# Side-chain substitutions in a minibinder against a tRNA synthetase anticodon-binding domain

A phenylalanine near the end of the target's last helix offers the only aromatic ring in a site otherwise made of aliphatic, polar and charged residues. The target is an aminoacyl-tRNA synthetase class I anticodon-binding domain-containing protein from Candidatus Aminicenantes bacterium, and the binder is a helical protein of 70 residues. All structures and binding outcomes described here come from computational prediction, not measurement.

Target sequence: MLPYVREELKNSGLWVDEFENKQRKWFSRLVGLLKQRNRRITDFTPRARPFLSDDYPMEEEAVSKYLKDERLKLLLPKLIQDFSECGDFTAEKVETIIRKRAEKEGVKAALFIHALRVIVLGMKVSPGIFEVLELIGRRKTIKRVQAYFEMQ

Starting binder: SRLEDLALLLEVYARAMKHWAKQMEKHAGEPEKSGEAIKAFNESLEAFNETLEKFKKTLKEYKEEKKRQS

Predicted structure:
């Protein structure tokens, strides 16, 4: 699996040698997260791209379905401020923060969960969104929310 | 760095204010929707100001540390 993934990512310009040393644990978590539906090695790169690059496609249907609710323009900044102020940016803390902000604002957590999935991945479907956010990281999540405002 | 993160957050709130200002114009003839846009704008402005104060404080601390090193 890993030698094929390395060659596929090299061909796509997404491989860095640190995936085998300094970032080995992180990369192994990414591979494990994505392998659930990866029956073929060629399915890995498109699904991994948002984790490895800021150049990834945004599905028009996903944007139309989940990013048009005007409440997001008020509430997402509050949520990313919560992200910026938390300690470790772990899947558990991210989930708690999202649910607590949703409760405080009187909205369903799904409003944030669906929007963040599209914002950080460009697609409607993913494995565990909270682990996705942990692997993407705090700063990239915030930057991608800022880019969402620029899509106006 | 912390200064970069705060600057990024300021940009987000500025864009939110821009959005709500447009909604205020769009709904000028609709008091309920216009009122909601005004409230959202003010909340974004308040958050922007709070973030700006954090930014100023962080910059002041940076300058004080630099003075001690000279």
């Amino acid at each position: 699996m890993l030698p094929y993934v390395r060659e596929e990512l090299k061909n796509s310009g997404l491989w860095v040698d640190e995936f085998e040393n300094k970032q080995r644990k992180w990369f192994s978590r990414l591979v494990g997260l994505l392998k659930q539906r990866n029956r073929r090695i060629t399915d890995f790169t498109p699904r991994a791209r948002p984790f490895l690059s800021d150049d990834y496609p945004m599905e028009e249907e996903a944007v139309s379905k989940y990013l048009k609710d005007e409440r997001l323009k008020l509430l997402l900044p509050k949520l990313i401020q919560d992200f910026s102020e938390c300690g470790d940016f772990t899947a558990e803390k991210v989930e708690t923060i999202i649910r607590k902000r949703a409760e405080k604002e009187g909205v369903k957590a799904a409003l944030f969960i669906h929007a963040l999935r599209v914002i950080v991945l460009g697609m409607k479907v993913s494995p565990g969104i909270f682990e996705v956010l942990e692997l993407i990281g705090r700063r990239k999540t915030i930057k991608r929310v800022q880019a969402y405002f620029e899509m106006q | 760095s912390r200064l970069e993160d705060l600057a990024l957050l300021l940009e987000v709130y500025a864009r939110a204010m821009k959005h709500w200002a447009k909604q205020m114009e769009k709904h000028a003839g609709e008091p309920e929707k216009s009122g909601e846009a005004i409230k959202a704008f003010n909340e974004s402005l308040e958050a922007f100001n709070e973030t700006l104060e954090k930014f100023k404080k962080t910059l002041k601390e940076y300058k004080e540390e630099k003075k001690r090193q000279s």

Below, residues numbered 70 or higher belong to the target, and lower numbers to the binder. The binder's first helix runs across the site, from R139 past the phenylalanine, F149, to E70 and K73. Its second helix forms salt bridges with K78 and E85. Each step alters the working design, the best one so far, and is compared with it.

## V12I

With V12I, in the binder's first helix, predicted affinity increases. Valine lies against the target's P77, I80, Q146 and F149, and isoleucine keeps all of these but I80. Nearby, binder E11 gains packing on Q146, while A16 loses touch with F149. The contacts show no clear net gain, but an extra carbon may fill this largely nonpolar hollow better. I12 enters the working design.

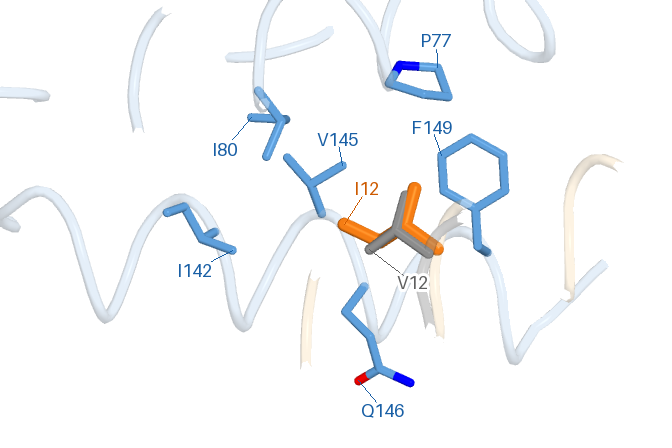
V12I among target P77, I80, Q146 and F149, with the old side chain gray, the new one orange and target residues blue. Throughout, dashed lines are the polar contacts of just the one model drawn; some don't hold up in repeat predictions, and the text doesn't count them.

## I12F

The I12F variant is predicted to bind far more weakly. Isoleucine's fit against P77, Q146 and F149 gives way to a complex that cannot be modelled reliably. Phenylalanine is also hydrophobic, so the likely difficulty is the size and shape of its ring. Isoleucine stays.

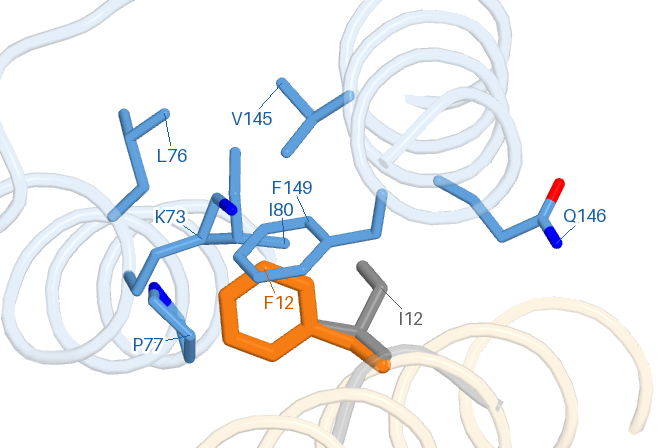
I12F laid onto the earlier pose, near target P77, I80, V145 and F149.

## E43K

Computed binding drops sharply with E43K, in the second helix. Glutamate forms a salt bridge with the target's K78, whereas lysine only rests against L74. The reversal removes an attraction and brings a positive charge toward a lysine-bearing surface, which plausibly explains the loss. E43 is kept.

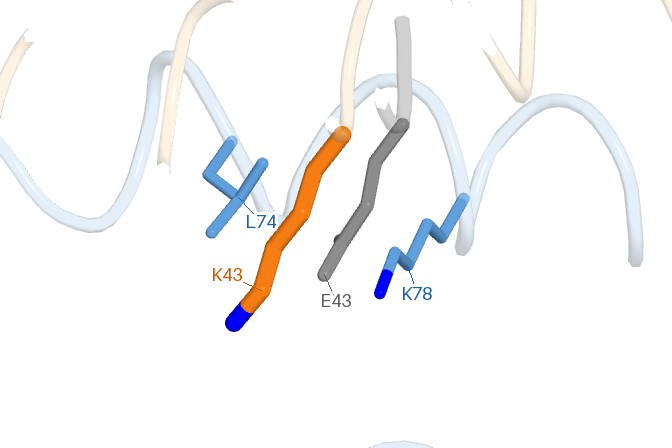
E43K beside target L74 and K78.

## L9F

L9F, in the first helix, is expected to give a weaker binder. Phenylalanine contacts I80 and Q81 as leucine does, but the whole binder shifts. Its Y13 gains contact with L74 and K78, and T51 hydrogen-bonds to Q81, while L8 leaves I142 and K143 and E11 loses its hydrogen bond to Q146. The larger ring seems to lever the helix out of place, and leucine is retained.

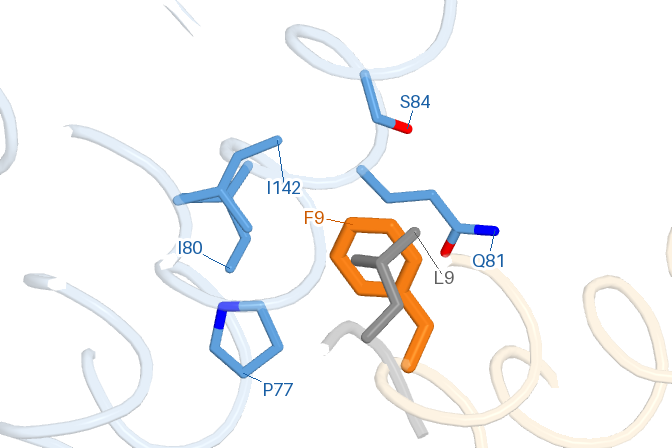
L9F near target I80, Q81, S84 and I142.

## H19F

Computed binding goes up with H19F, farther along the first helix. Histidine hydrogen-bonds to E70 and leans on K73. Phenylalanine gives up the hydrogen bond and packs against both residues. Glutamate and lysine have nonpolar stems beneath their charged tips, and covering these may be worth more than an exposed hydrogen bond. F19 is carried forward.

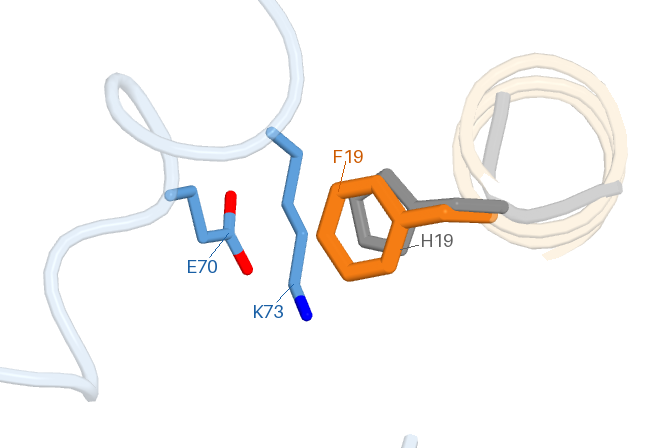
H19F beside target E70 and K73.

## L9Y

Predicted affinity decreases steeply with L9Y. Where leucine sits against I80 and Q81, tyrosine yields no dependable binding arrangement. Together with the phenylalanine result, this suggests too little room for an aromatic ring, with the hydroxyl perhaps adding to the crowding. The working design is unchanged.

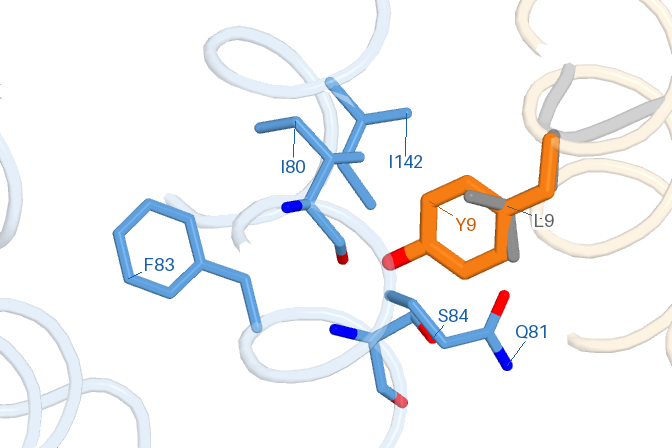
L9Y laid onto the earlier pose, near target I80, Q81 and S84.

## F19Q

F19Q is expected to make a much weaker binder. Phenylalanine covers E70 and K73, but with glutamine the binder's placement becomes uncertain. Since histidine and phenylalanine both support the complex, a flat ring appears more useful here than a flexible hydrogen-bonding group. F19 remains.

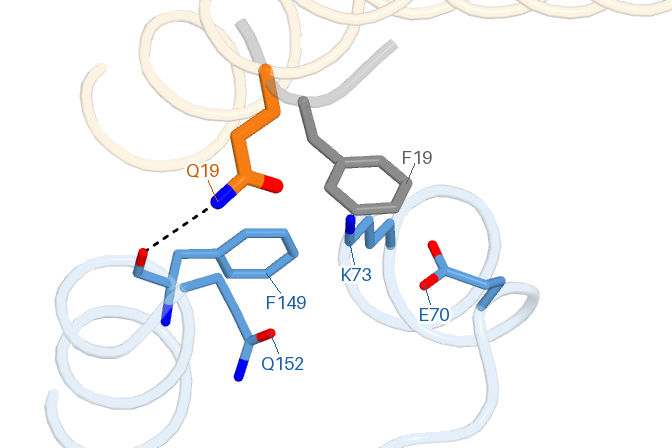
F19Q with target E70, K73 and F149.

## L9N and A40L

When L9N is combined with A40L, in the second helix, computed binding goes down a long way. Beforehand, L9 contacts I80 and Q81, and A40 contacts L74; afterwards there is no trustworthy model of the complex. Asparagine may be too polar for its surroundings, or leucine too large at position 40, but the effects cannot be separated. Neither substitution is kept.

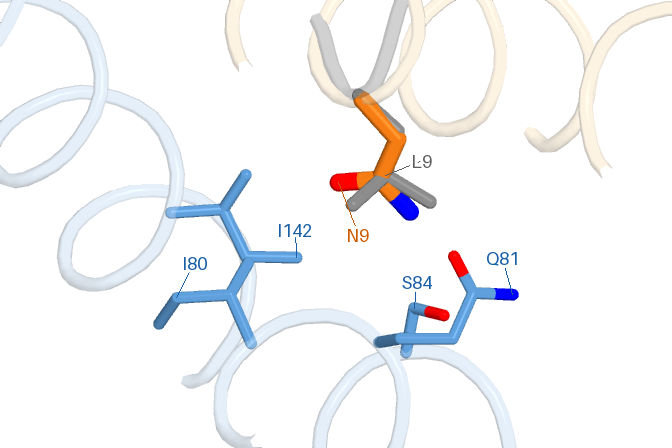
L9N, from the variant also carrying A40L, laid onto the earlier pose near target I80 and Q81.

## I12V and W20Y

Together, I12V and W20Y produce a large decrease in predicted affinity. The binder moves, taking residue 12 from P77, Q146 and F149 to Q81, S84 and I142. Tryptophan at position 20 lies on K73 and L74, whereas tyrosine lies on L74 and P77 and hydrogen-bonds to the backbone of L74. Binder E4 loses its salt bridge with R139, and L8 leaves I142 and K143. Two smaller side chains may hold the helix less firmly in register, though neither can be blamed alone. I12 and W20 stay.

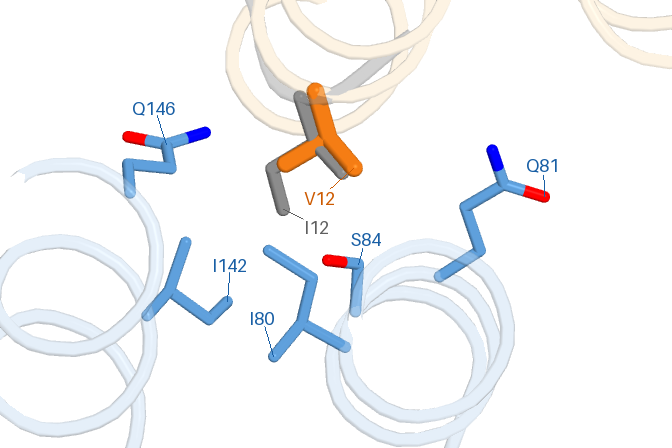
I12V, from the variant also carrying W20Y, with the old binder laid onto the new pose near target Q81, S84 and I142.

## S44L

With S44L in the second helix, the design is predicted to bind more tightly. Serine only grazes L74, while leucine packs against both L74 and P77, probably covering nonpolar surface that serine cannot reach. Binder A16 also regains contact with F149, although Y13 loses its hydrogen bond to the P77 backbone. L44 joins the working design.

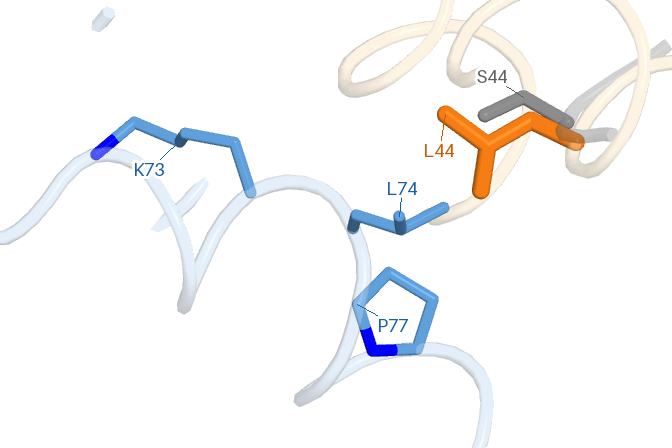
S44L beside target K73, L74 and P77.

## L44N

Predicted affinity decreases with L44N. Leucine's packing on L74 and P77 dwindles to glancing contact with these residues and K73, and new packing of binder E4 and D5 on R139 does not compensate. Like serine, asparagine seems too short and polar for this patch, so leucine is retained.

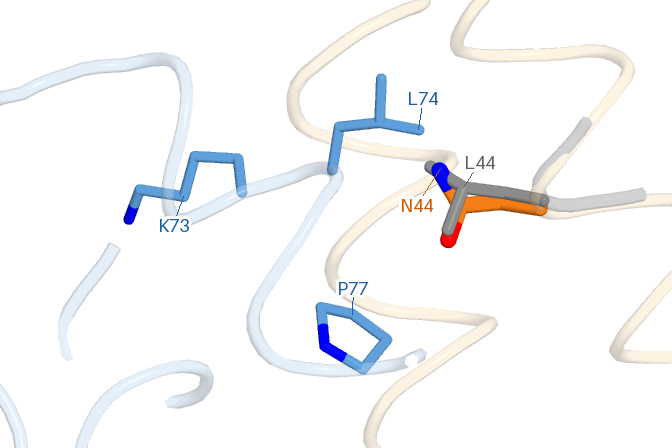
L44N near target K73, L74 and P77.

## R15L

R15L, in the first helix, leaves computed binding about the same. Arginine and leucine both lie against F149 and E150. The starting design's salt bridge from R15 to E150 is already absent, so arginine probably contributes through its hydrocarbon stem, which leucine can replace. The working design keeps R15.

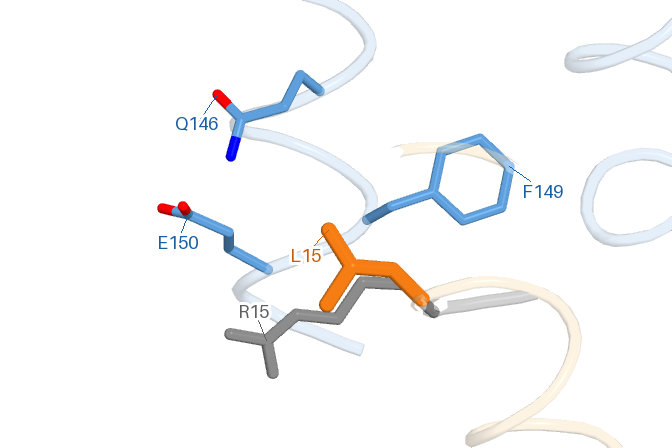
R15L against target F149 and E150.

## I12H

The I12H variant is predicted to bind much more weakly. Isoleucine contacts P77, Q146 and F149, whereas histidine lies against I142, V145 and Q146 and hydrogen-bonds to the backbone of I142 and Q146. These bonds apparently do not repay the loss of P77 and F149, or the cost of burying a polar ring. I12 is kept.

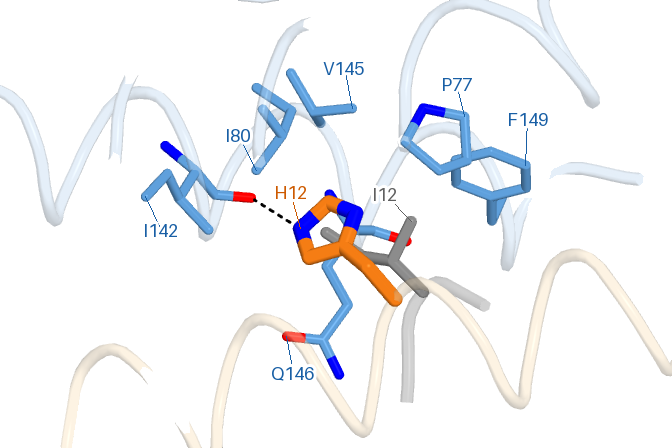
I12H among target P77, I142, V145, Q146 and F149.

## Q23L

Predicted affinity is essentially unchanged by Q23L, late in the first helix. Both glutamine and leucine merely brush E70, suggesting that the position is too peripheral for added hydrophobicity to help. Q23 stays.

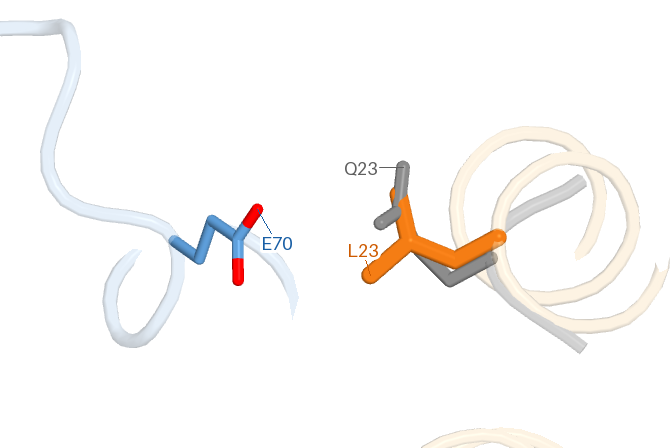
Q23L near target E70.

## E11N

With E11N, also in the first helix, computed binding holds roughly level. Asparagine preserves glutamate's hydrogen bond and packing with Q146, while removing a negative charge near E150. Any repulsion there is presumably minor, and E11 is retained.

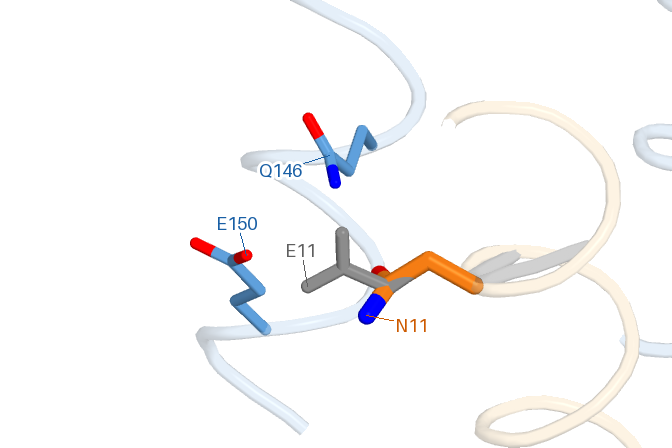
E11N beside target Q146 and E150.

## L9V and A47G

The combination of L9V and A47G is expected to give a stronger binder. Valine keeps leucine's contact with Q81 but loses I80. In the second helix, alanine has no consistent target contact, and glycine just reaches Q81. Binder D5 gains packing on R139 and I142, while E43 comes near the like-charged E105. Reduced bulk may let the helices settle closer, but neither substitution can be credited individually. Both are carried forward.

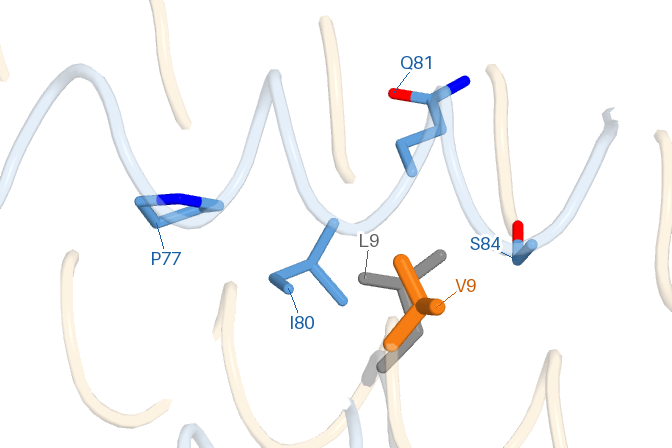
L9V, from the variant also carrying A47G, near target I80 and Q81.

## R2K

R2K, near the binder's N-terminus, makes little difference to predicted affinity. Arginine skims S84 and E85, and lysine makes no lasting contact. The charge is conserved and little contact is at stake, which fits the neutral result. R2 remains.

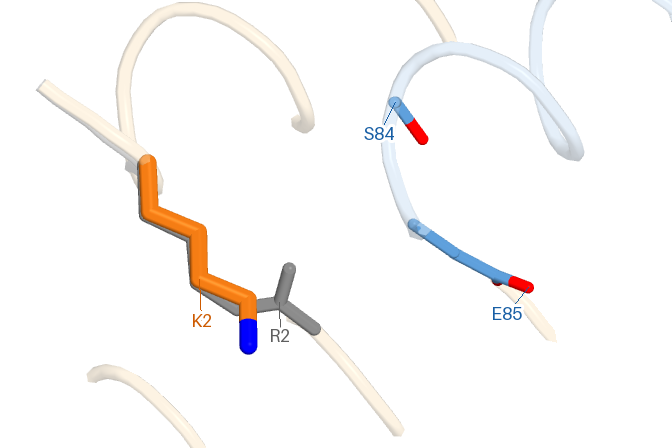
R2K near target S84 and E85.

## The resulting design

The best design overall carries L9V, V12I, H19F, S44L and A47G. It is predicted to bind far more tightly than the starting binder, and its interface is modelled with confidence.

Final binder: SRLEDLALVLEIYARAMKFWAKQMEKHAGEPEKSGEAIKAFNELLEGFNETLEKFKKTLKEYKEEKKRQS

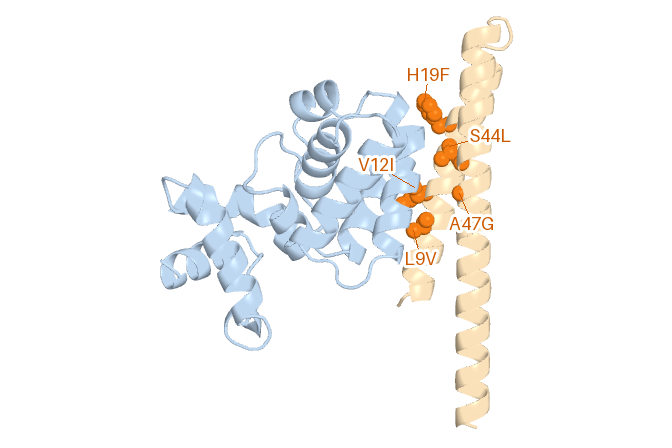
The whole final complex, with the target pale blue, the binder pale orange and side chains that differ from the start as orange spheres.

## What this target wants from a binder

The predictions favor closely fitted nonpolar side chains at the center. Binder position 12 does best with isoleucine, which finally contacts the target's P77, I80, V145, Q146 and F149. Position 19 favors phenylalanine over the stems of E70 and K73, and position 44 favors leucine on L74 and P77. Position 9 suits a modest aliphatic residue, with valine preferred when accompanied by glycine at 47.

Around this core, the predictions favor keeping glutamate at 43 opposite K78. Salt bridges from binder E4 and D5 to R139 and from K54 to E85 persist in the final model, as does packing by L8, Y13 and W20, though none of these is tested alone. Positions 2, 11, 15 and 23 tolerate the substitutions tried, without gain.

The choices to avoid, by these predictions, are rings at positions 9 and 12, glutamine at 19, short polar residues at 44 and lysine at 43.